A helical minibinder against MazF

The target was the mRNA interferase MazF from unclassified Candidatus Kentron, possibly one domain of it: MPSMTTQPGKSGTKKVDEKYHLMSFSNFLIILFRIFRESDYNFGDVVLVGFPVTDLQTVKKRPAVAISRKTYQQNRPDVISMAVTSRIRQPLATGEAMLKDWQVAGLARPSVLNPLIATLAQKRIVKVMGRLSVADMAVLDVLIQTIFGNSLHE

The starting binder, 64 residues long: DDEDDEEEKERFLEQLISFSDRLSRGDLSKEELRRYKDFFSRVIKKRGEEDLLSGLNYHFKQIL

Co-folded model of the target and the binder:
Amino acid sequence: MPSMTTQPGKSGTKKVDEKYHLMSFSNFLIILFRIFRESDYNFGDVVLVGFPVTDLQTVKKRPAVAISRKTYQQNRPDVISMAVTSRIRQPLATGEAMLKDWQVAGLARPSVLNPLIATLAQKRIVKVMGRLSVADMAVLDVLIQTIFGNSLHE
Amino acid sequence: DDEDDEEEKERFLEQLISFSDRLSRGDLSKEELRRYKDFFSRVIKKRGEEDLLSGLNYHFKQIL
Repeated sequence: MPSMTTQPGKSGTKKVDEKYHLMSFSNFLIILFRIFRESDYNFGDVVLVGFPVTDLQTVKKRPAVAISRKTYQQNRPDVISMAVTSRIRQPLATGEAMLKDWQVAGLARPSVLNPLIATLAQKRIVKVMGRLSVADMAVLDVLIQTIFGNSLHE
Repeated sequence: DDEDDEEEKERFLEQLISFSDRLSRGDLSKEELRRYKDFFSRVIKKRGEEDLLSGLNYHFKQIL
């Protein structure tokens, strides 16, 4: 059984202070980030990811698609993402796929899904830019099935 | 005003990313800590988040 928290013997002053004083600074910063971002995101959402640049103390930002589920993300500090690039090759490289409705997804230029898949800290997502269209969601589904093996389709 | 709030939110999150990274590496002077604290405090206070402001002040006090 959890015991009662350290009780009133300490100071007995303000109620407002206890919640955020009882956690580490790191955890407090995570909470700040979640509160100010305000957005949840799911598989198929286009997110803007911030990357601190070593020794320059600046933040570069790049779009990516969330490819993990919201329920996975809600219980973890991370997200699994696939890169998006406006650098379009002819022909597309193996594993790349064209996004048809890039404007609706919140992207500024014609773009492709790039099979550069990474696990990223959720605190690096600065905002949700938009969501893949139904058609582009289907493209993402096919791409994932193409890239990852499964024991049933050998 | 809504546009300004979104820009400020984006800046806040960017500064949080930078601050968290530098804090984890011990790469912050006391002057820099004060500048981050002042910026975060101003934004949190503007949004009326008194519990968060109290928490922010508490945690910065431990390292300043």

The site centred on a hydrophobic stretch of the target comprising Phe25, Phe28, Leu29, Leu32, Phe33 and Phe36. Binder helix 1 crossed it and reached the target's Pro52, Lys61 and Arg124, helix 2 met Phe36 and Glu38, and helix 3 lay along Tyr20, His21, Phe25 and Phe28. All structures and binding effects here were computed, and none was tested experimentally. Each mutant was built from the incumbent, the best design up to that point, and compared with it.

Mutant 1. The variant with Phe12 to Tyr and Gly55 to Tyr showed greatly reduced predicted binding. Binder Phe12 had rested against target Phe36, and Gly55 had sat near target Tyr20, His21 and Phe28. The mutant could not be placed reliably on the target. A buried hydroxyl at 12 or crowding at 55 may have been responsible.

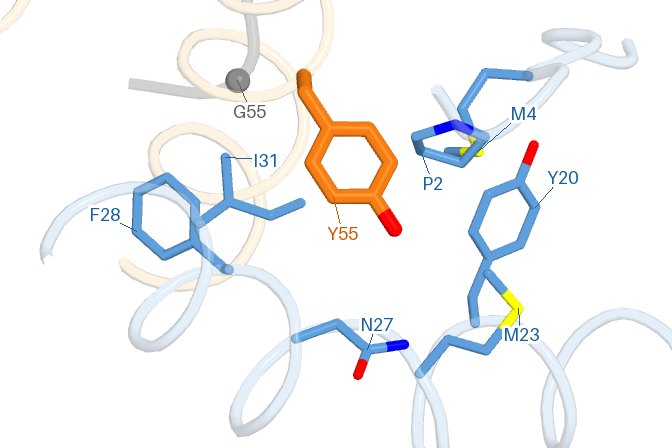
Gly55 to Tyr near target Tyr20, Met23 and Phe28, with the old side chain gray, the new one orange and target residues blue. Here and below, any dashes link polar atoms that lie close in one sampled model; the text follows the consensus of the predictions, so the two can differ.

Mutant 2. Ser18 to Val yielded a binder predicted to grip the target more firmly. The serine had only grazed target Gln57 and Val59, whereas valine settled against Gln57 and Thr58, probably because its methyl groups filled space the small polar residue had left open. This became the incumbent.

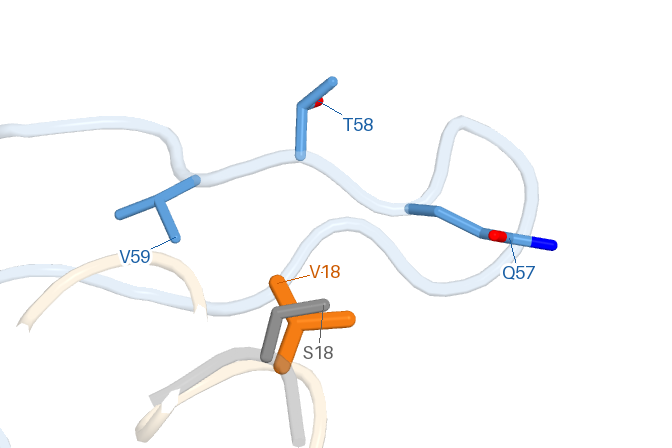
Ser18 to Val beside target Gln57, Thr58 and Val59.

Mutant 3. Ile17 to Met, Ser24 to Glu and Ser54 to Arg were evaluated together, and the result was a tighter predicted binder. Met17 kept isoleucine's target neighbours: Phe33, Gly50, Pro52, Val59 and Arg124. Glu24 formed a salt bridge with target Lys123 where serine had lacked a lasting contact, and binder Ser20 and Asp21 also engaged that lysine. Arg54 gave up serine's hydrogen bonds to target His21, while binder Val18 moved from target Gln57 and Thr58 to Pro52. The polar cluster around Lys123 was a plausible source of the gain, though no replacement was isolated. All three were carried forward.

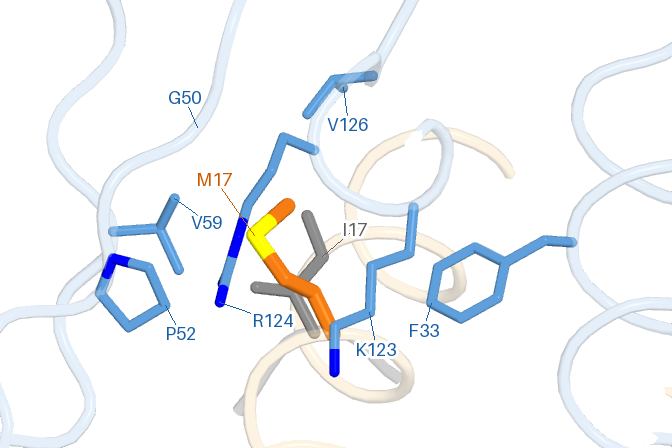
Ile17 to Met among target Phe33, Gly50, Pro52, Val59 and Arg124.

Mutant 4. The model suggested that Ser20 to Val, Arg47 to Val and Leu52 to Tyr left affinity far lower than before. Ser20 had hydrogen-bonded to target Lys123, Arg47 had lain against Phe36 and paired with Glu38, and Leu52 had nestled among Tyr20, Phe28, Leu32 and Ile35. No trustworthy complex emerged. The valines could not supply those polar bonds and tyrosine may have been too bulky, but the effects could not be separated.

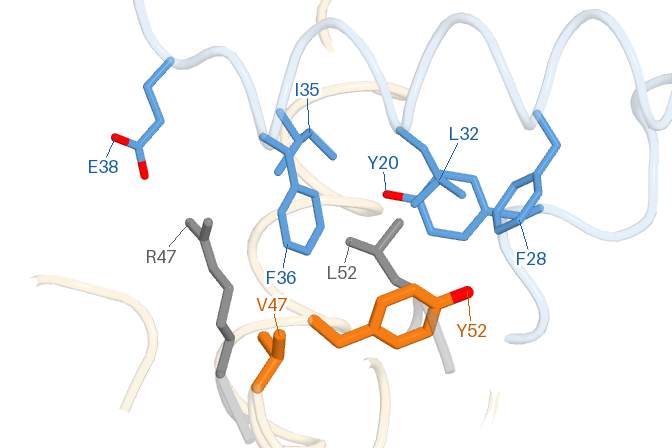
Leu52 to Tyr and Arg47 to Val, overlaid on the earlier design's pose, near target Tyr20, Leu32, Phe36 and Glu38.

Mutant 5. With Leu52 to Met and Ile63 to Leu, the modelled interaction kept about the incumbent's strength. Met52 retained target Tyr20, Leu32 and Ile35 but not Phe28, and Leu63 covered Phe25 as isoleucine had. Both positions seemed to accept a similar hydrophobic residue. The incumbent stayed.

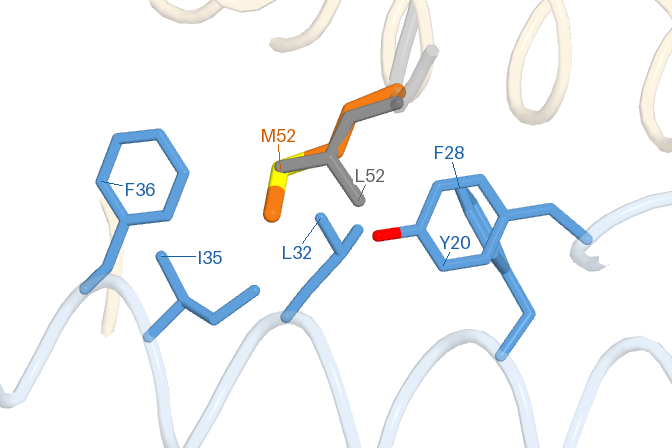
Leu52 to Met among target Tyr20, Phe28, Leu32 and Ile35.

Mutant 6. Against the target, the Tyr58 to Phe variant was predicted to perform on par with the incumbent. Either ring leaned on target His21, suggesting that the hydroxyl added little. The replacement was not kept.

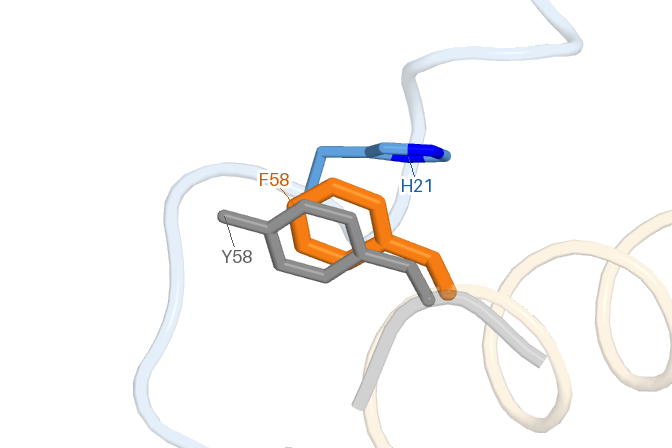
Tyr58 to Phe beside target His21.

Mutant 7. The Arg22 to Asn variant showed essentially unchanged predicted binding. Arginine had brushed target Gln57, and asparagine brushed target Leu56, so this peripheral position apparently contributed little. Arg22 remained.

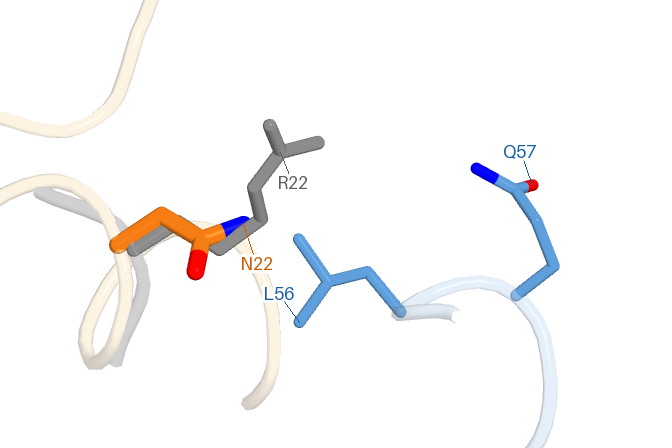
Arg22 to Asn near target Leu56 and Gln57.

Mutant 8. Gly55 to Ile yielded a binder expected to grip the target less firmly. Isoleucine pressed against target Tyr20 and Phe28, which glycine had only skirted, but binder Leu52 lost Tyr20 and binder Val43 lost Phe36. A bulky side chain here probably pushed its neighbours off the target, which would also fit the tyrosine in mutant 1.

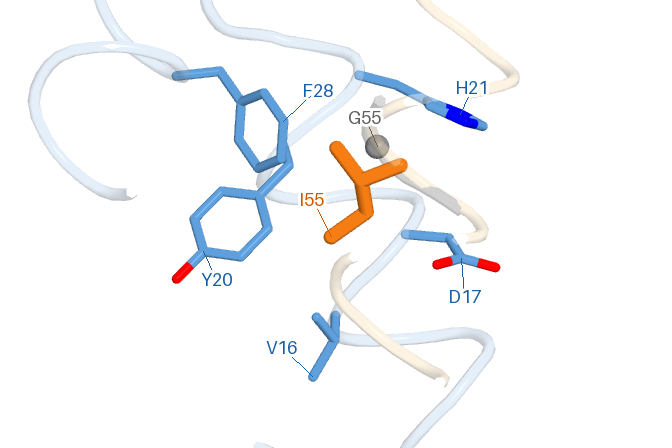
Gly55 to Ile near target Tyr20, His21 and Phe28.

Mutant 9. Arg54 to His gave a binder about as tight as the incumbent in the prediction. Arginine had made glancing contact with target Asp17 and His21, and histidine only with His21. Neither appeared to anchor anything, and Arg54 was retained.

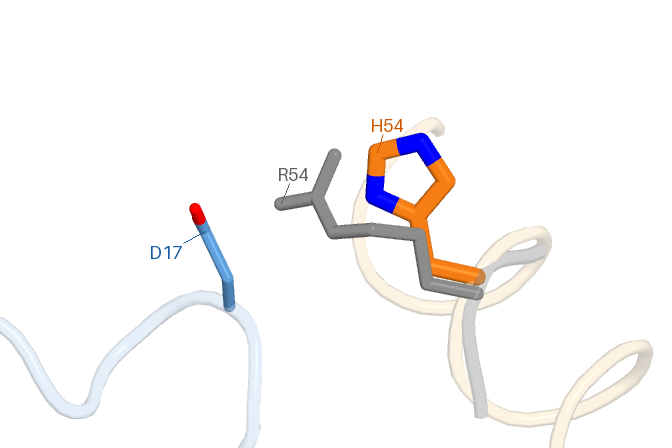
Arg54 to His near target Asp17.

Mutant 10. The model suggested that Leu16 to Met with His59 to Phe left affinity much lower. Met16 added target Leu29 to leucine's contacts with Leu32 and Phe33. Phe59 touched more of the target than histidine had, but could not make its hydrogen bond to the Tyr20 backbone. Binder Asp51 gained hydrogen bonds to Tyr20, while the salt bridges from binder Lys9 to target Glu38 and binder Asp21 to target Lys123 disappeared. These polar losses may have outweighed the extra packing, although neither replacement was tested alone.

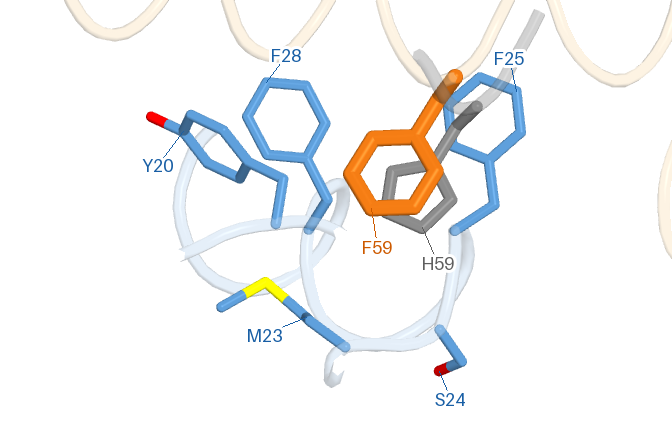
His59 to Phe among target Tyr20, Met23, Ser24, Phe25 and Phe28.

Mutant 11. With Asp51 to Glu, Leu56 to Ile and Tyr58 to Phe, the computed interaction held roughly the incumbent's strength. Glu51 reached target Lys19 for a salt bridge and lay against Tyr20, both of which aspartate had scarcely met. Ile56 and Phe58 preserved the contacts with target Phe28 and His21. The new bridge brought no evident benefit, and nothing was carried forward.

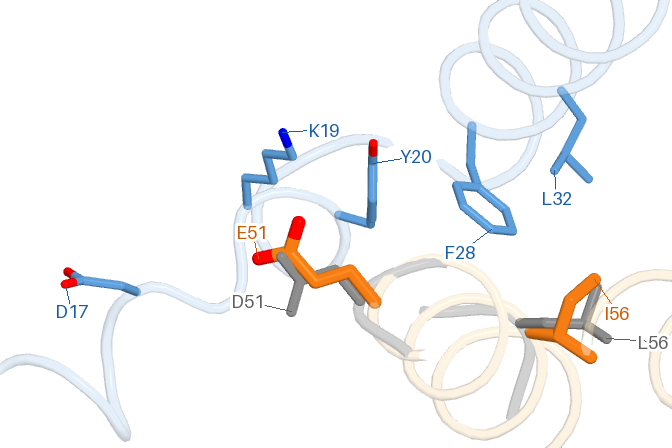
Asp51 to Glu and Leu56 to Ile near target Lys19, Tyr20 and Phe28.

Mutant 12. The Asp21 to Tyr variant was predicted to perform far worse than the incumbent. Aspartate had formed salt bridges with target Lys123 and Arg124. Tyrosine instead lay on target Pro52, which binder Val18 no longer touched. The ring was apparently a poor substitute for a negative charge facing two basic residues.

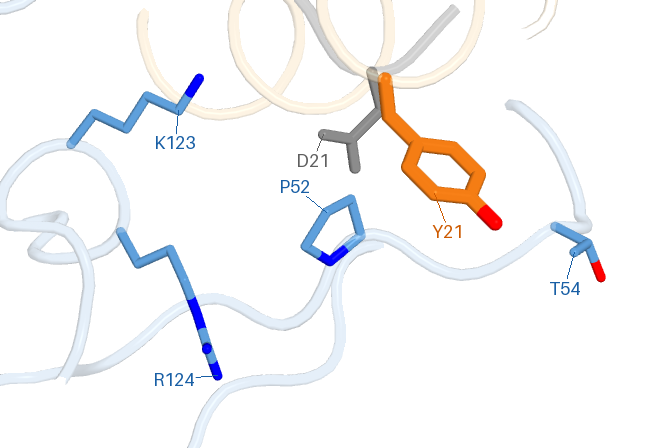
Asp21 to Tyr near target Pro52, Lys123 and Arg124.

Mutant 13. The variant with Lys9 to Arg and Glu10 to Ile showed improved predicted binding. Arg9 kept lysine's contact with target Phe36 and salt bridge to Glu38, and added hydrogen bonds to the backbone of Phe36 and Arg37. Ile10 surrendered glutamate's bridge to target Lys61 and only grazed Val126 and Lys127, while binder Glu6 paired with Lys127. Arginine's additional hydrogen-bond donors offered a likely explanation, but the replacements were not separated. Both entered the new incumbent.

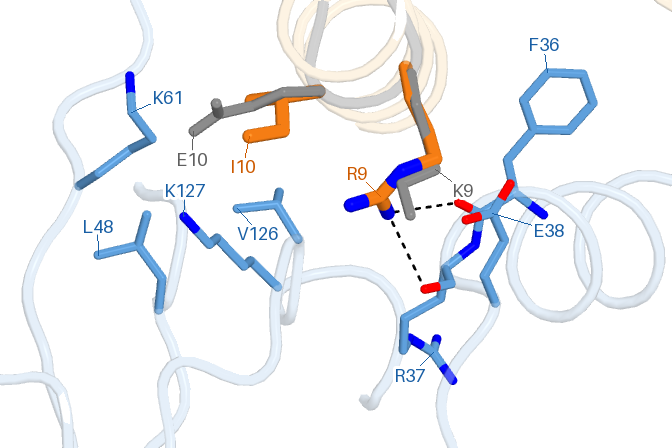
Lys9 to Arg and Glu10 to Ile near target Phe36, Arg37, Glu38, Lys61 and Val126.

Mutant 14. Glu6 to Asp, Val18 to Ile and Asp21 to Gly yielded a binder with a weaker predicted grip. The shorter Asp6 lost the salt bridge to target Lys127, and Gly21 lost those to Lys123 and Arg124. Ile18 left target Pro52 and spread across the target's Leu56 through Val59. The missing charge pairs probably mattered, in line with mutant 12, though the cost could not be apportioned.

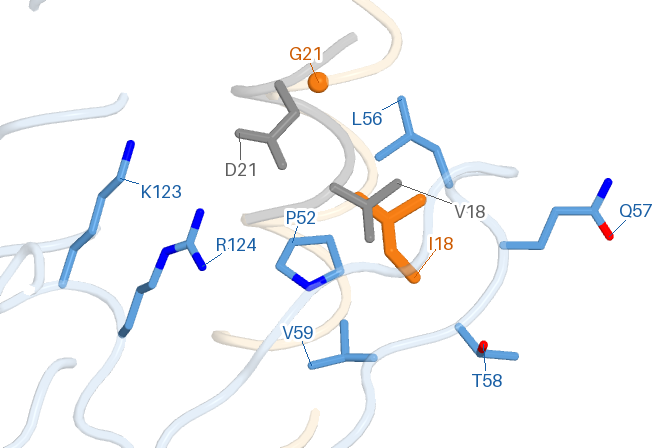
Val18 to Ile and Asp21 to Gly near target Pro52, Leu56, Val59, Lys123 and Arg124.

Mutant 15. Glu14 to Ala and Leu56 to Lys together gave a far looser binder in the model. Ala14 still touched target Val59 but lacked glutamate's salt bridge to Lys61. Binder Leu56 had rested on target Phe28, whereas lysine found no stable partner, and the binder shifted on the target. Either the lost bridge or a charge beside the aromatic patch could have been the cause.

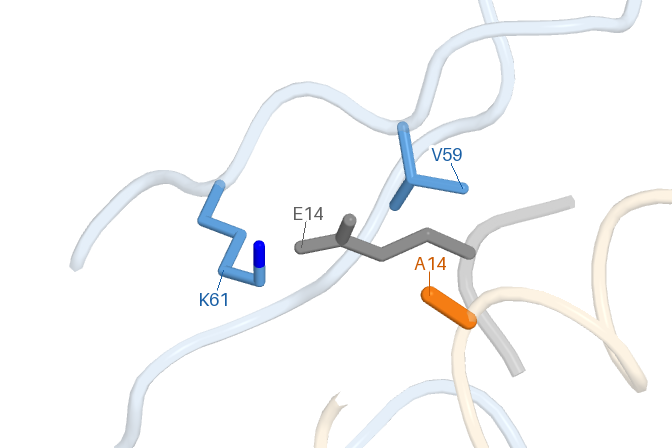
Glu14 to Ala beside target Val59 and Lys61.

Mutant 16. The model suggested that Asp51 to Glu alone left affinity about where it was. In this incumbent, aspartate paired with target Lys19 but also sat near the like-charged Asp17. Glutamate exchanged both for contact with Tyr20, and binder Arg54 gained a bridge to target Glu18. The changes may have cancelled, and Asp51 was kept.

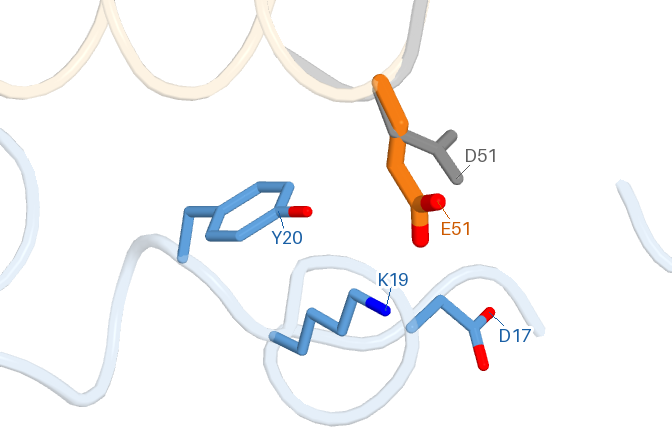
Asp51 to Glu near target Asp17, Lys19 and Tyr20.

The best design overall was mutant 13, predicted to bind far better than the start. It carried Lys9 to Arg, Glu10 to Ile, Ile17 to Met, Ser18 to Val, Ser24 to Glu and Ser54 to Arg.

Its sequence: DDEDDEEERIRFLEQLMVFSDRLERGDLSKEELRRYKDFFSRVIKKRGEEDLLRGLNYHFKQIL

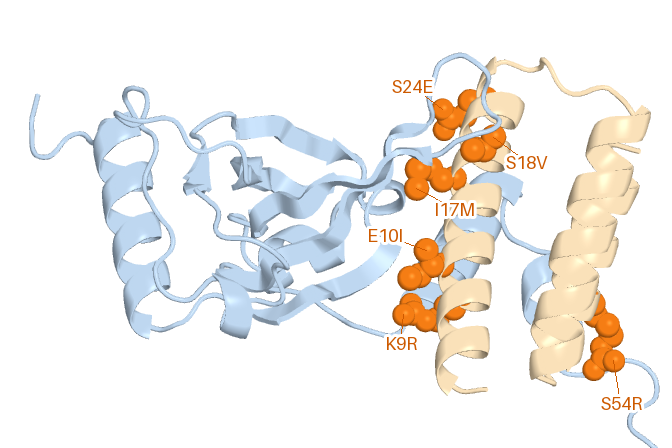
The final complex, with the target pale blue, the binder pale orange and side chains that differ from the start as orange spheres.

The predictions favored a hydrophobic core ringed by matched polar groups. Binder Phe12, Leu13, Leu16 and Met17 covered target Leu32, Phe33 and Phe36, while binder Phe19, Leu23, Leu52, Leu56, Phe60 and Ile63 covered the surface around target Tyr20, Phe25 and Phe28. Several of these were never varied. Similar hydrophobic residues were tolerated at 52, 56 and 63, and valine was preferred to serine at 18.

At the rim, the models favored acidic binder residues: Asp21 and Glu24 at target Lys123, with Asp21 also reaching Arg124, Glu14 at target Lys61, and Glu6 at target Lys127. Binder Arg9 and Arg47 suited target Glu38, and binder Ser20 and His59 supplied hydrogen bonds. Most of this evidence came from combined replacements. Positions 22, 51, 54 and 58 were indifferent to the replacements tried on them singly.

The clearest things to avoid, by these predictions, were bulk in place of Gly55 and loss of the charge at Asp21. Combined mutants also argued against lysine at 56 and against trading the polar groups at 20, 47 or 59 for hydrophobic ones.